# Mutating a nanobody against a Nostoc tetratricopeptide repeat protein

The target is a tetratricopeptide repeat protein from Nostoc sp., or possibly one domain of it. The modelled site is mostly helical, with a leucine-rich patch beside a stretch of glutamates and alanines.

Target sequence: MKQKPDDVVAYVRLAKLLSDQNKTEAALALFQQALKIEPSVQIYTDLGMWLLDIQKPEEAIAAFQEALRLNPGHQNAAQAFNKLQHNSHDR

Starting nanobody (VHH): QVQLQESGGGLVQAGGSLRLSCAASGRTISTYNMGWFRKAPGKEREFVAAILSGGDRTYYADSVKGRFAFSRDNAKNTVYLQMNSLKPEDTAVYYCVAAEELPLLFRLSSQWDYWGQGTQVTVSS

Predicted complex (target, then binder):
Amino acid sequence: MKQKPDDVVAYVRLAKLLSDQNKTEAALALFQQALKIEPSVQIYTDLGMWLLDIQKPEEAIAAFQEALRLNPGHQNAAQAFNKLQHNSHDR
Amino acid sequence: QVQLQESGGGLVQAGGSLRLSCAASGRTISTYNMGWFRKAPGKEREFVAAILSGGDRTYYADSVKGRFAFSRDNAKNTVYLQMNSLKPEDTAVYYCVAAEELPLLFRLSSQWDYWGQGTQVTVSS
């Protein structure tokens, strides 16, 4: 596969599909490739959401922090990050 | 390339305390993600703790939360694992680990690039 911006979107979509098949390590590798090509606020935010979907909330916090380091004003990452800090064992 | 050397292991009675040190050389650790893993006989490597470079946040395995404290001393290029209220199940070889890039699943040993030689911790009952 060529290393283009469209490839990054495809990597994230394929990672989510592989994750649905319980192939978490393969999904992780695709997120790592996407970040190598385009370490962007959007990719880190997508990573954080994916980590939540696979029940890894502390790892998701780290991903959202990275998104906020790149753009402190990013509302979706900030909302997710703040929610996770308040939601440690209450449910 | 960073090189890691653990120290401070030993024999301690249950309920006791021990402080592990991990001295880094070759590179300054202030920008590294740092962690600790352990391996007990007959078990896989197990995540213990991490300090991630992007936010001063520390993370712990559930089995050690409230008992262990992970800290970084950039002036000495060293990290520490303070282990309190030790239990026999804490007996293991403890490894200092590092990664330059964010370890996306930091509880997995495969996410960490640099490994020390390990230091033995033995907790007697």
């Amino acid at each position: 596969m060529k290393q283009k911006p469209d490839d990054v979107v495809a990597y994230v979509r394929l990672a989510k599909l592989l994750s649905d098949q319980n192939k978490t390590e393969a999904a992780l590798a695709l997120f790592q490739q996407a970040l190598k090509i385009e370490p962007s606020v959007q990719i880190y935010t997508d990573l954080g959401m994916w980590l939540l979907d696979i029940q890894k909330p502390e790892e998701a916090i780290a991903a959202f922090q990275e998104a906020l380091r790149l753009n402190p004003g990013h509302q979706n990452a900030a909302q997710a990050f703040n929610k996770l800090q308040h939601n440690s064992h209450d449910r | 390339q960073v090189q890691l050397q653990e120290s401070g292991g030993g024999l301690v009675q249950a309920g006791g305390s021990l402080r592990l040190s991990c001295a880094a050389s070759g590179r300054t650790i202030s920008t590294y993600n740092m962690g600790w893993f352990r391996k007990a006989p007959g078990k896989e490597r197990e995540f213990v703790a991490a300090i991630l470079s992007g936010g001063d946040r520390t993370y712990y395995a559930d089995s050690v939360k409230g008992r262990f404290a992970f800290s970084r001393d950039n002036a000495k290029n060293t990290v520490y694992l303070q282990m309190n209220s030790l239990k026999p199940e804490d007996t293991a070889v403890y490894y200092c680990v590092a990664a330059e890039e964010l370890p996306l699943l930091f509880r997995l040993s495969s996410q960490w690039d640099y490994w020390g030689q390990g230091t033995q911790v033995t907790v007697s009952s």

Nothing is measured in a laboratory: structures and outcomes alike are computational predictions. Numbering is sequential along each chain rather than following an antibody scheme. Each trial mutates the baseline, the best nanobody so far.

## 1. Tyr59Gln/Leu104Ile/Arg107Ile

In the starting nanobody, Tyr59 of CDR2 rests against target Glu58. In CDR3, Leu104 contacts target Leu28, Gln32, Leu35 and Leu47, while Arg107 forms salt bridges with target Glu58 and Glu59. The triple mutant ranks lower than the baseline. It has no reliable modelled pose, and the effects of lost charge and altered packing cannot be separated.

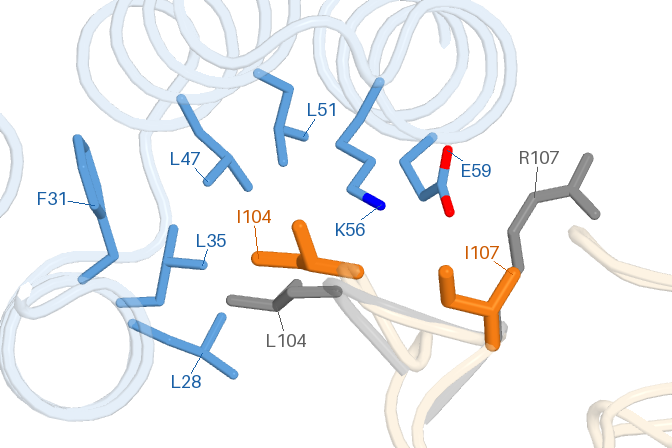
Leu104Ile/Arg107Ile overlaid on the baseline pose near target Leu28, Leu47 and Glu59, with old side chains gray, new ones orange and target residues blue. Dashes in these pictures mark polar contacts in a single prediction; a bond that most other predictions lack is treated as absent in the text.

## 2. Tyr59Arg

Arginine replaces the tyrosine that lies against target Glu58. Predicted affinity decreases, and the nanobody cannot be placed with confidence. A positive charge beside a glutamate looks complementary, but apparently does not make up for the ring's packing.

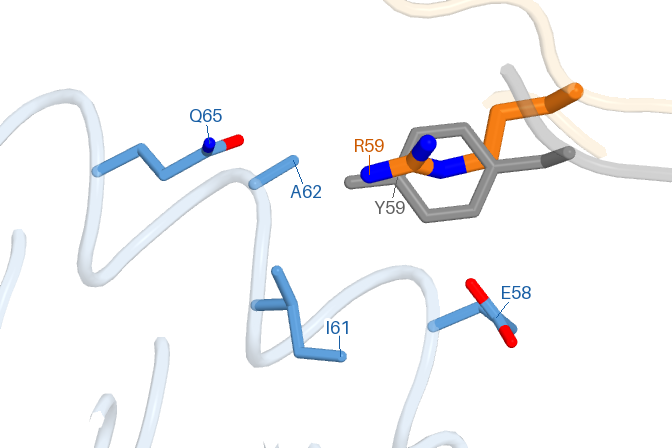
Tyr59Arg beside target Glu58, Ile61, Ala62 and Gln65.

## 3. Leu104Asn

A polar side chain of similar size replaces the leucine that meets target Leu28, Gln32, Leu35 and Leu47. The variant scores below the baseline. Its pose is uncertain, but an amide among leucines would probably give up water without finding enough hydrogen-bond partners.

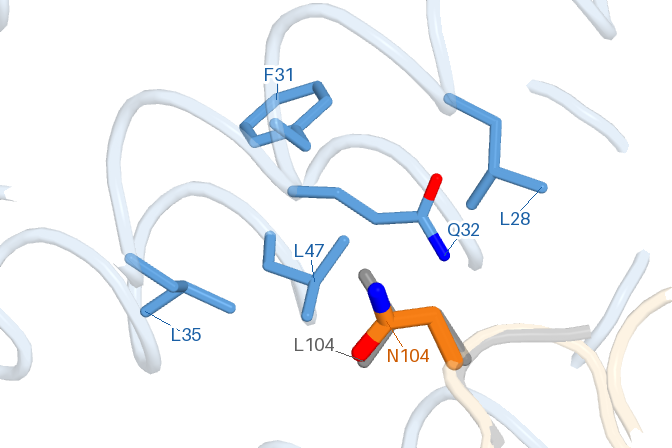
Leu104Asn overlaid on the baseline pose among target Leu28, Gln32, Leu35 and Leu47.

## 4. Leu105Glu/Phe106His/Gln111Tyr

Within CDR3, Leu105 contacts target Leu28 and Leu51, Phe106 lies against target Glu58 and Glu59, and Gln111 grazes target Leu28 and Gln32. This combination ranks worse and yields no dependable pose. A carboxylate facing leucines is a plausible cause, although no mutation is isolated.

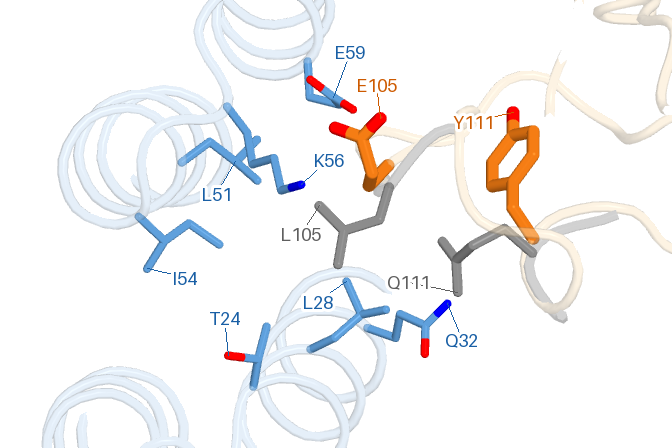
Leu105Glu/Gln111Tyr superimposed on the baseline pose near target Leu28, Gln32 and Leu51.

## 5. Gly55Gln

Gly55 in CDR2 has no side chain and only brushes target Gln65. With glutamine here, predicted affinity increases, and the variant becomes the baseline.

Gln55 hydrogen-bonds to the backbone of target Ala62 and packs against that alanine and target Gln65. Elsewhere, binder Leu104 gains contact with target Phe31, while binder Leu102 loses target Ala62. The likely benefit is reach: glutamine spans a gap and brings its amide to a polar partner.

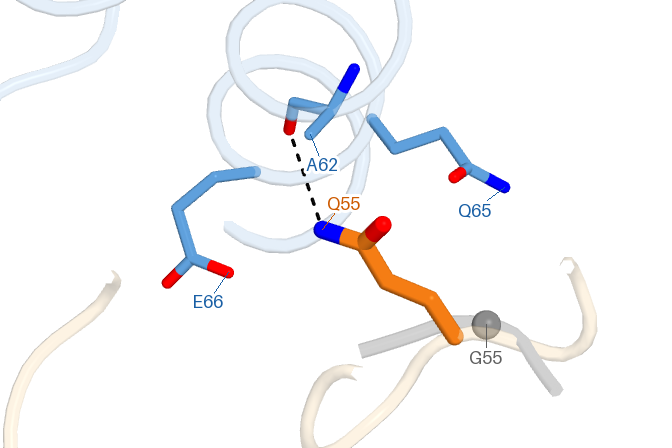
Gly55Gln with target Ala62, Gln65 and Glu66.

## 6. Leu108Tyr

Leu108 in CDR3 makes no consistent contact with the target. The tyrosine variant scores far below the baseline and has no reliable pose. Direct contacts do not explain this; the larger ring may disturb neighbouring loop residues.

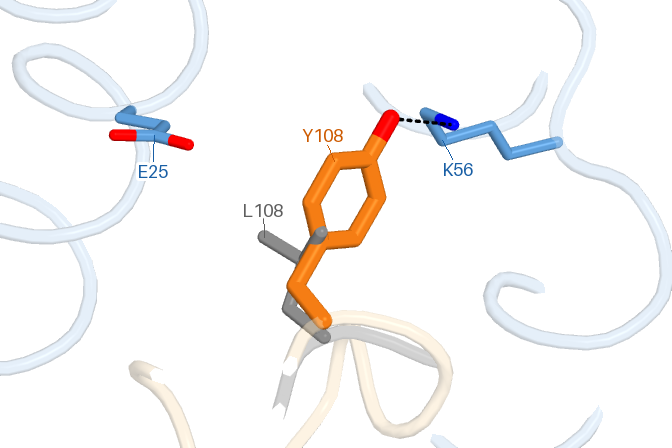
Leu108Tyr near target Glu25 and Lys56.

## 7. Gln55Gly/Arg57Tyr/Glu101Asp

Gln55 contacts target Ala62 and Gln65, and its CDR2 neighbour Arg57 lies on target Ile61 and hydrogen-bonds to target Ser88. Glu101 in CDR3 skims target Lys36. Predicted affinity decreases sharply, leaving the pose unresolved. Reverting position 55 probably contributes, and the other mutations may add to the loss.

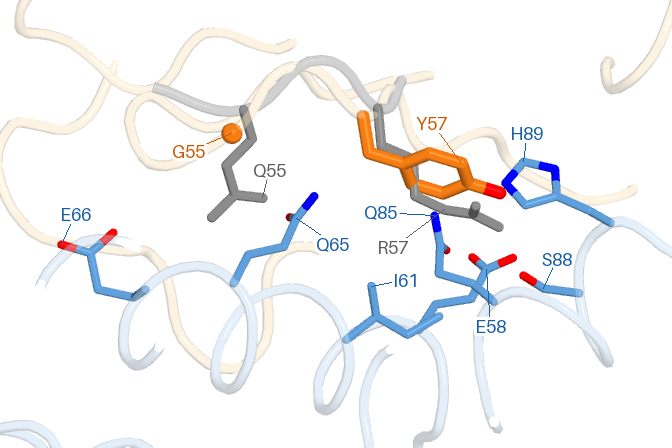
Gln55Gly/Arg57Tyr near target Ile61, Gln65, Glu66 and Ser88.

## 8. Tyr59Asp

In the current baseline, Tyr59 touches target Glu58 and Ala62. Aspartate at this position ranks lower, with no trustworthy placement. Repulsion from target Glu58 is possible, but because arginine also ranks lower, loss of the ring is the simpler shared explanation.

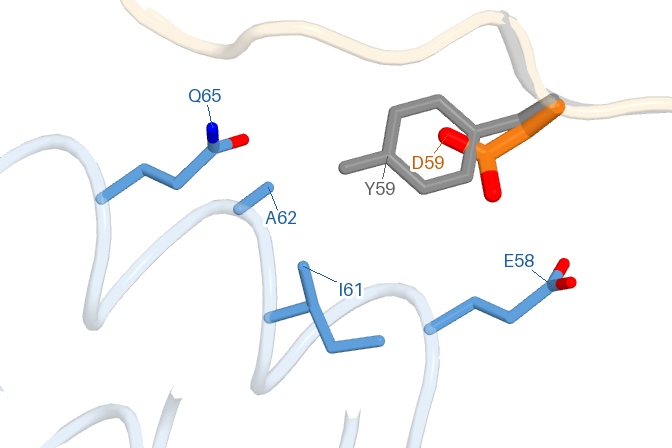
Tyr59Asp overlaid on the baseline pose beside target Glu58, Ile61 and Ala62.

## 9. Phe106Thr

A small, branched side chain replaces the ring lying across target Glu58 and Glu59. The design ranks far worse, and its contacts cannot be assigned. Glutamates have nonpolar methylene groups beneath their charged tips, and threonine is probably too small to cover them.

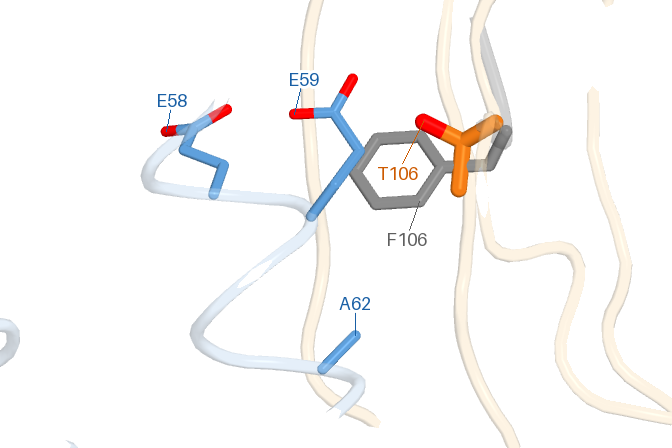
Phe106Thr superimposed on the baseline pose with target Glu58, Glu59 and Ala62.

## 10. Leu52Gly/Arg57Tyr/Leu102Asn

Leu52 in CDR2 lightly touches target Ala62, Arg57 meets target Ile61 and Ser88, and Leu102 in CDR3 now rests on target Tyr44. Together the mutations score below the baseline. No clear pose emerges; removing two leucines may cost nonpolar packing, though the arginine's loss could also matter.

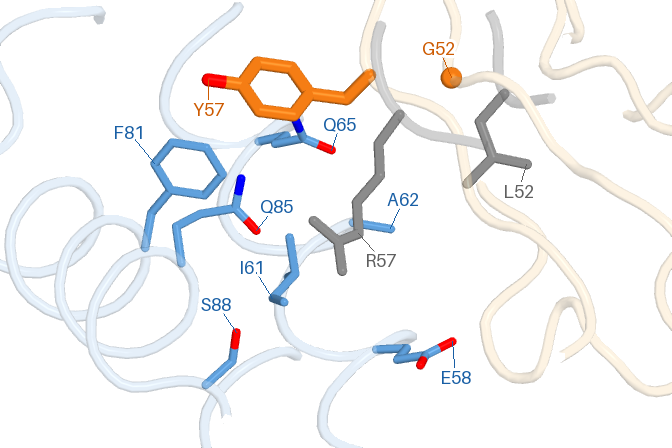
Leu52Gly/Arg57Tyr near target Ile61, Ala62 and Ser88.

## 11. Gln55Gly/Thr58Pro/Leu108Ser

Gln55 bonds to the backbone of target Ala62, whereas binder Thr58 and Leu108 have no lasting target contacts. The variant ranks much lower and cannot be positioned reliably. Beyond the missing glutamine, proline might distort CDR2 and serine might loosen CDR3.

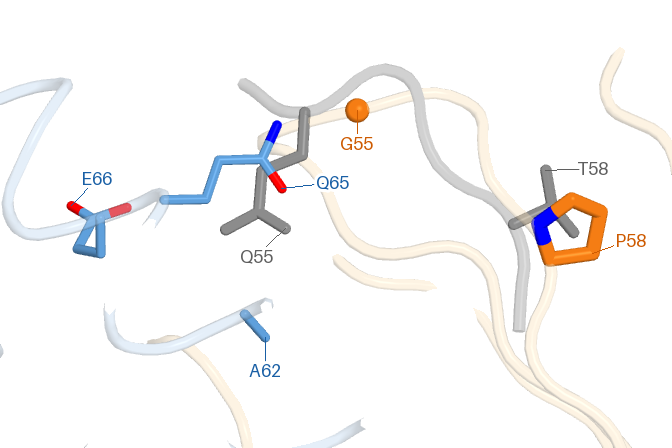
Gln55Gly/Thr58Pro with target Ala62, Gln65 and Glu66.

## 12. Leu52Pro/Leu102Lys/Arg107Asn

Leu52 grazes target Ala62, Leu102 contacts target Tyr44, and Arg107 pairs with target Glu58 and Glu59. A large decrease in predicted affinity follows, with no settled pose. Backbone strain from proline, a charge at a packing position and lost salt bridges are all candidate causes.

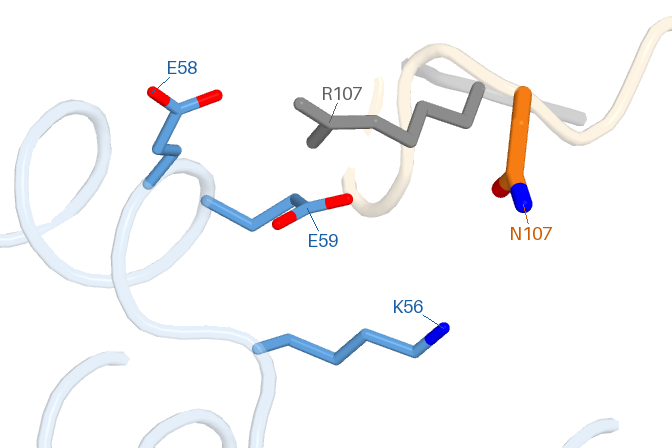
Arg107Asn overlaid on the baseline pose near target Lys56, Glu58 and Glu59.

## 13. Phe106Lys

Lysine puts a positive charge where Phe106 meets target Glu58 and Glu59. It scores far below the baseline, and its placement is uncertain. Taken with Phe106Thr, this suggests that the position needs a broad packing surface more than a complementary charge.

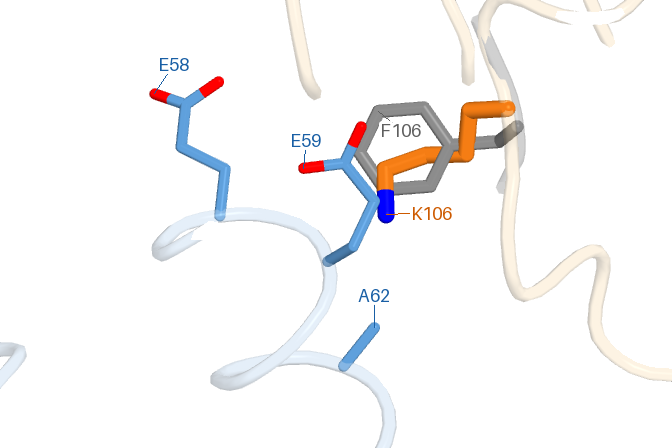
Phe106Lys superimposed on the baseline pose beside target Glu58, Glu59 and Ala62.

## 14. Leu105Gly

This mutation removes the side chain that leans on target Leu28. Predicted affinity decreases greatly, and no dependable pose remains. Glycine probably leaves part of the leucine patch uncovered and makes CDR3 more flexible.

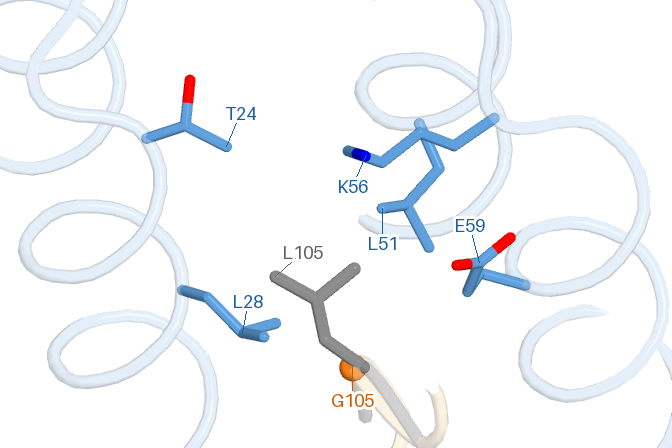
Leu105Gly near target Leu28, Leu51 and Lys56.

## 15. Leu52Val/Arg57Leu/Phe106Asp

Leu52 brushes target Ala62, Arg57 contacts target Ile61 and Ser88, and Phe106 covers target Glu58 and Glu59. The mutant ranks far worse, with its contacts unresolved. Judging from the single mutations at 106, losing the ring could suffice, and aspartate may also repel the glutamates.

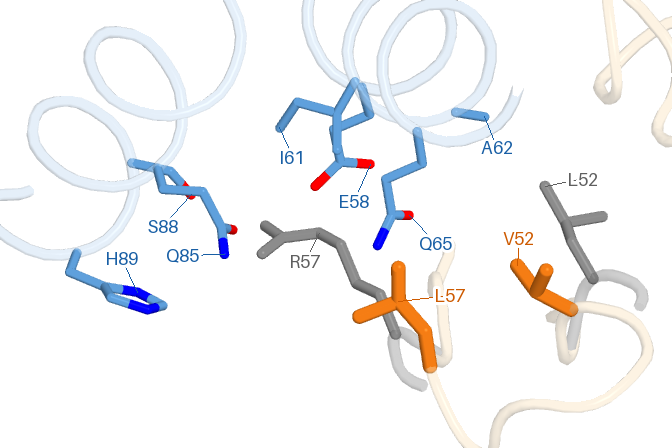
Leu52Val/Arg57Leu overlaid on the baseline pose near target Ile61, Ala62 and Ser88.

## 16. Glu100Leu/Leu102Phe/Leu104Pro

In CDR3, Glu100 has no consistent target contact, Leu102 touches target Tyr44, and Leu104 sits among target Leu28, Phe31, Gln32, Leu35 and Leu47. The variant scores far above the baseline and replaces it, carrying all three mutations forward alongside Gln55.

Phe102 keeps the contact with target Tyr44 and extends to target Leu47, Ala62, Ala63 and Glu66. Pro104 retains target Leu28, Gln32 and Leu47, while Leu100 finds no steady partner. Binder Gln55 adds a hydrogen bond to target Glu66, and binder Leu105 regains target Leu51.

The phenyl ring plausibly fills space left by the small target alanines, and proline may stiffen the loop while keeping it nonpolar. None of the three mutations is tested alone, so the gain belongs to the set.

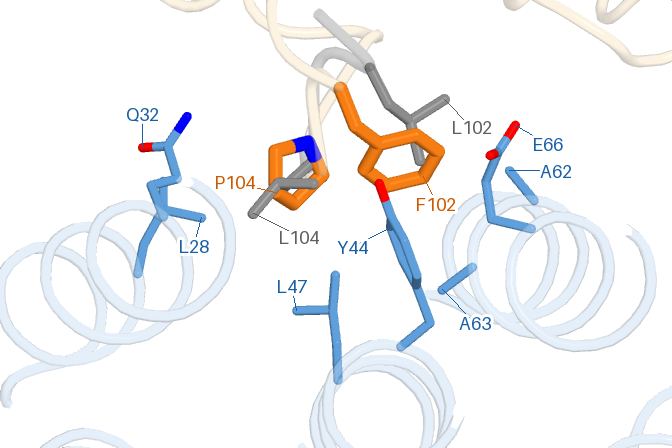
Leu102Phe/Leu104Pro among target Leu28, Tyr44, Leu47, Ala62 and Glu66.

## 17. Ala99Ser/Arg107Ser/Leu108Tyr

Of these CDR3 residues, only Arg107 steadily engages the target, through salt bridges to its Glu58 and Glu59. The variant ranks about level with the baseline, which is kept.

Ser107 hydrogen-bonds to target Glu59 through both side chain and backbone, and Tyr108 skims target Thr24, Glu25 and Lys56. Binder Arg57 gains a salt bridge to target Glu58, while binder Tyr59 and Leu105 add packing against target Ile61 and Glu59, respectively. These contacts may offset the lost Arg107 salt bridges.

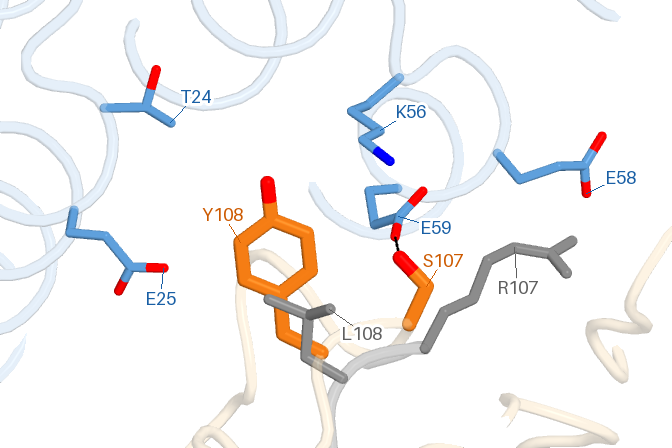
Arg107Ser/Leu108Tyr with target Thr24, Glu25, Lys56, Glu58 and Glu59.

## 18. Leu108Tyr

Leu108, still without a regular target contact, is now mutated alone in the baseline containing Phe102 and Pro104. Predicted affinity decreases steeply. Tyr108 forms a hydrogen bond to target Lys56, so the contacts do not account for the loss. Comparison with trials 6 and 17 suggests that tyrosine may be harder to accommodate next to Arg107 than next to a small serine.

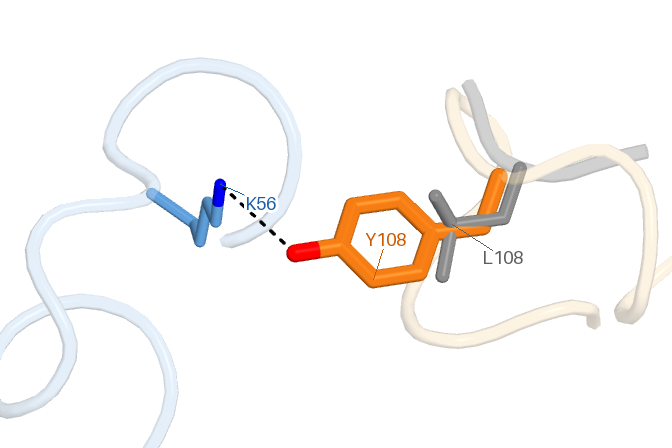
Leu108Tyr beside target Lys56.

## 19. Arg107Ser/Leu108Tyr/Ser109Thr

Arg107 bridges to target Glu58 and Glu59, while Leu108 and Ser109 lack stable target partners. This variant ranks lower, and the baseline stands.

Ser107 hydrogen-bonds to target Lys56 and Glu59, Tyr108 makes only glancing contacts, and Thr109 makes no steady ones. Binder Leu105 gains target Glu59. Binder Gln55 picks up target Arg69 but loses its packing on target Gln65 and its hydrogen bonds to target Ala62 and Glu66. That disruption may explain the difference from trial 17, though it cannot be assigned to one mutation.

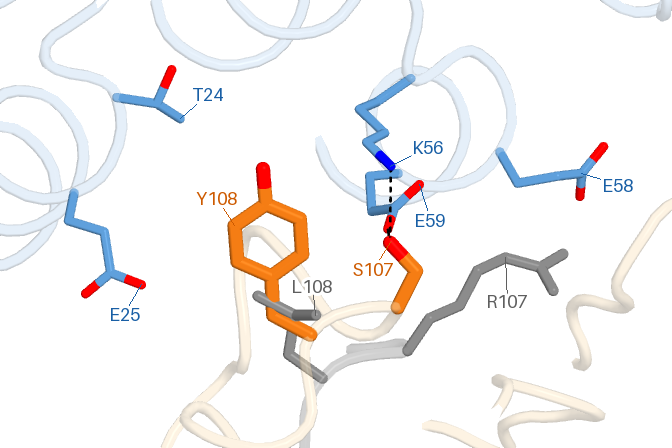
Arg107Ser/Leu108Tyr near target Glu25, Lys56 and Glu59.

## The best design and what the predictions favor

The best design comes from trial 16 and carries Gly55Gln/Glu100Leu/Leu102Phe/Leu104Pro. It ranks far higher than the starting nanobody, and its interface is predicted with moderate confidence.

Final sequence: QVQLQESGGGLVQAGGSLRLSCAASGRTISTYNMGWFRKAPGKEREFVAAILSGQDRTYYADSVKGRFAFSRDNAKNTVYLQMNSLKPEDTAVYYCVAALEFPPLFRLSSQWDYWGQGTQVTVSS

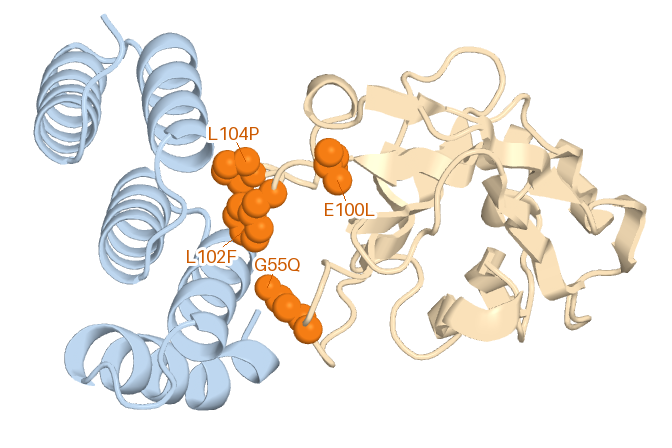
The whole final complex, with the target pale blue, the nanobody pale orange and the Gly55Gln/Glu100Leu/Leu102Phe/Leu104Pro side chains as orange spheres.

The predictions favor a nonpolar CDR3 core. Binder Phe102 lies between target Tyr44, Leu47, Ala62 and Ala63, while binder Pro104 and Leu105 cover the patch around target Leu28. Support for Phe102 and Pro104 comes only as a set with Leu100. At binder position 106, phenylalanine is preferred even though it faces glutamates.

Around this core, the predictions favor glutamine at binder position 55, long enough to hydrogen-bond to the target helix, with Arg57 and Tyr59 packing nearby. Binder position 107 appears to need a polar partner for target Glu59: arginine supplies salt bridges, and serine keeps pace in only one combination.

Changes to avoid are polar or very small side chains against the leucine patch, charged replacements for the binder's rings at 59 and 106, and tyrosine at 108 beside Arg107. On this acidic surface, the models reward keeping close packing over trading it for positive charge.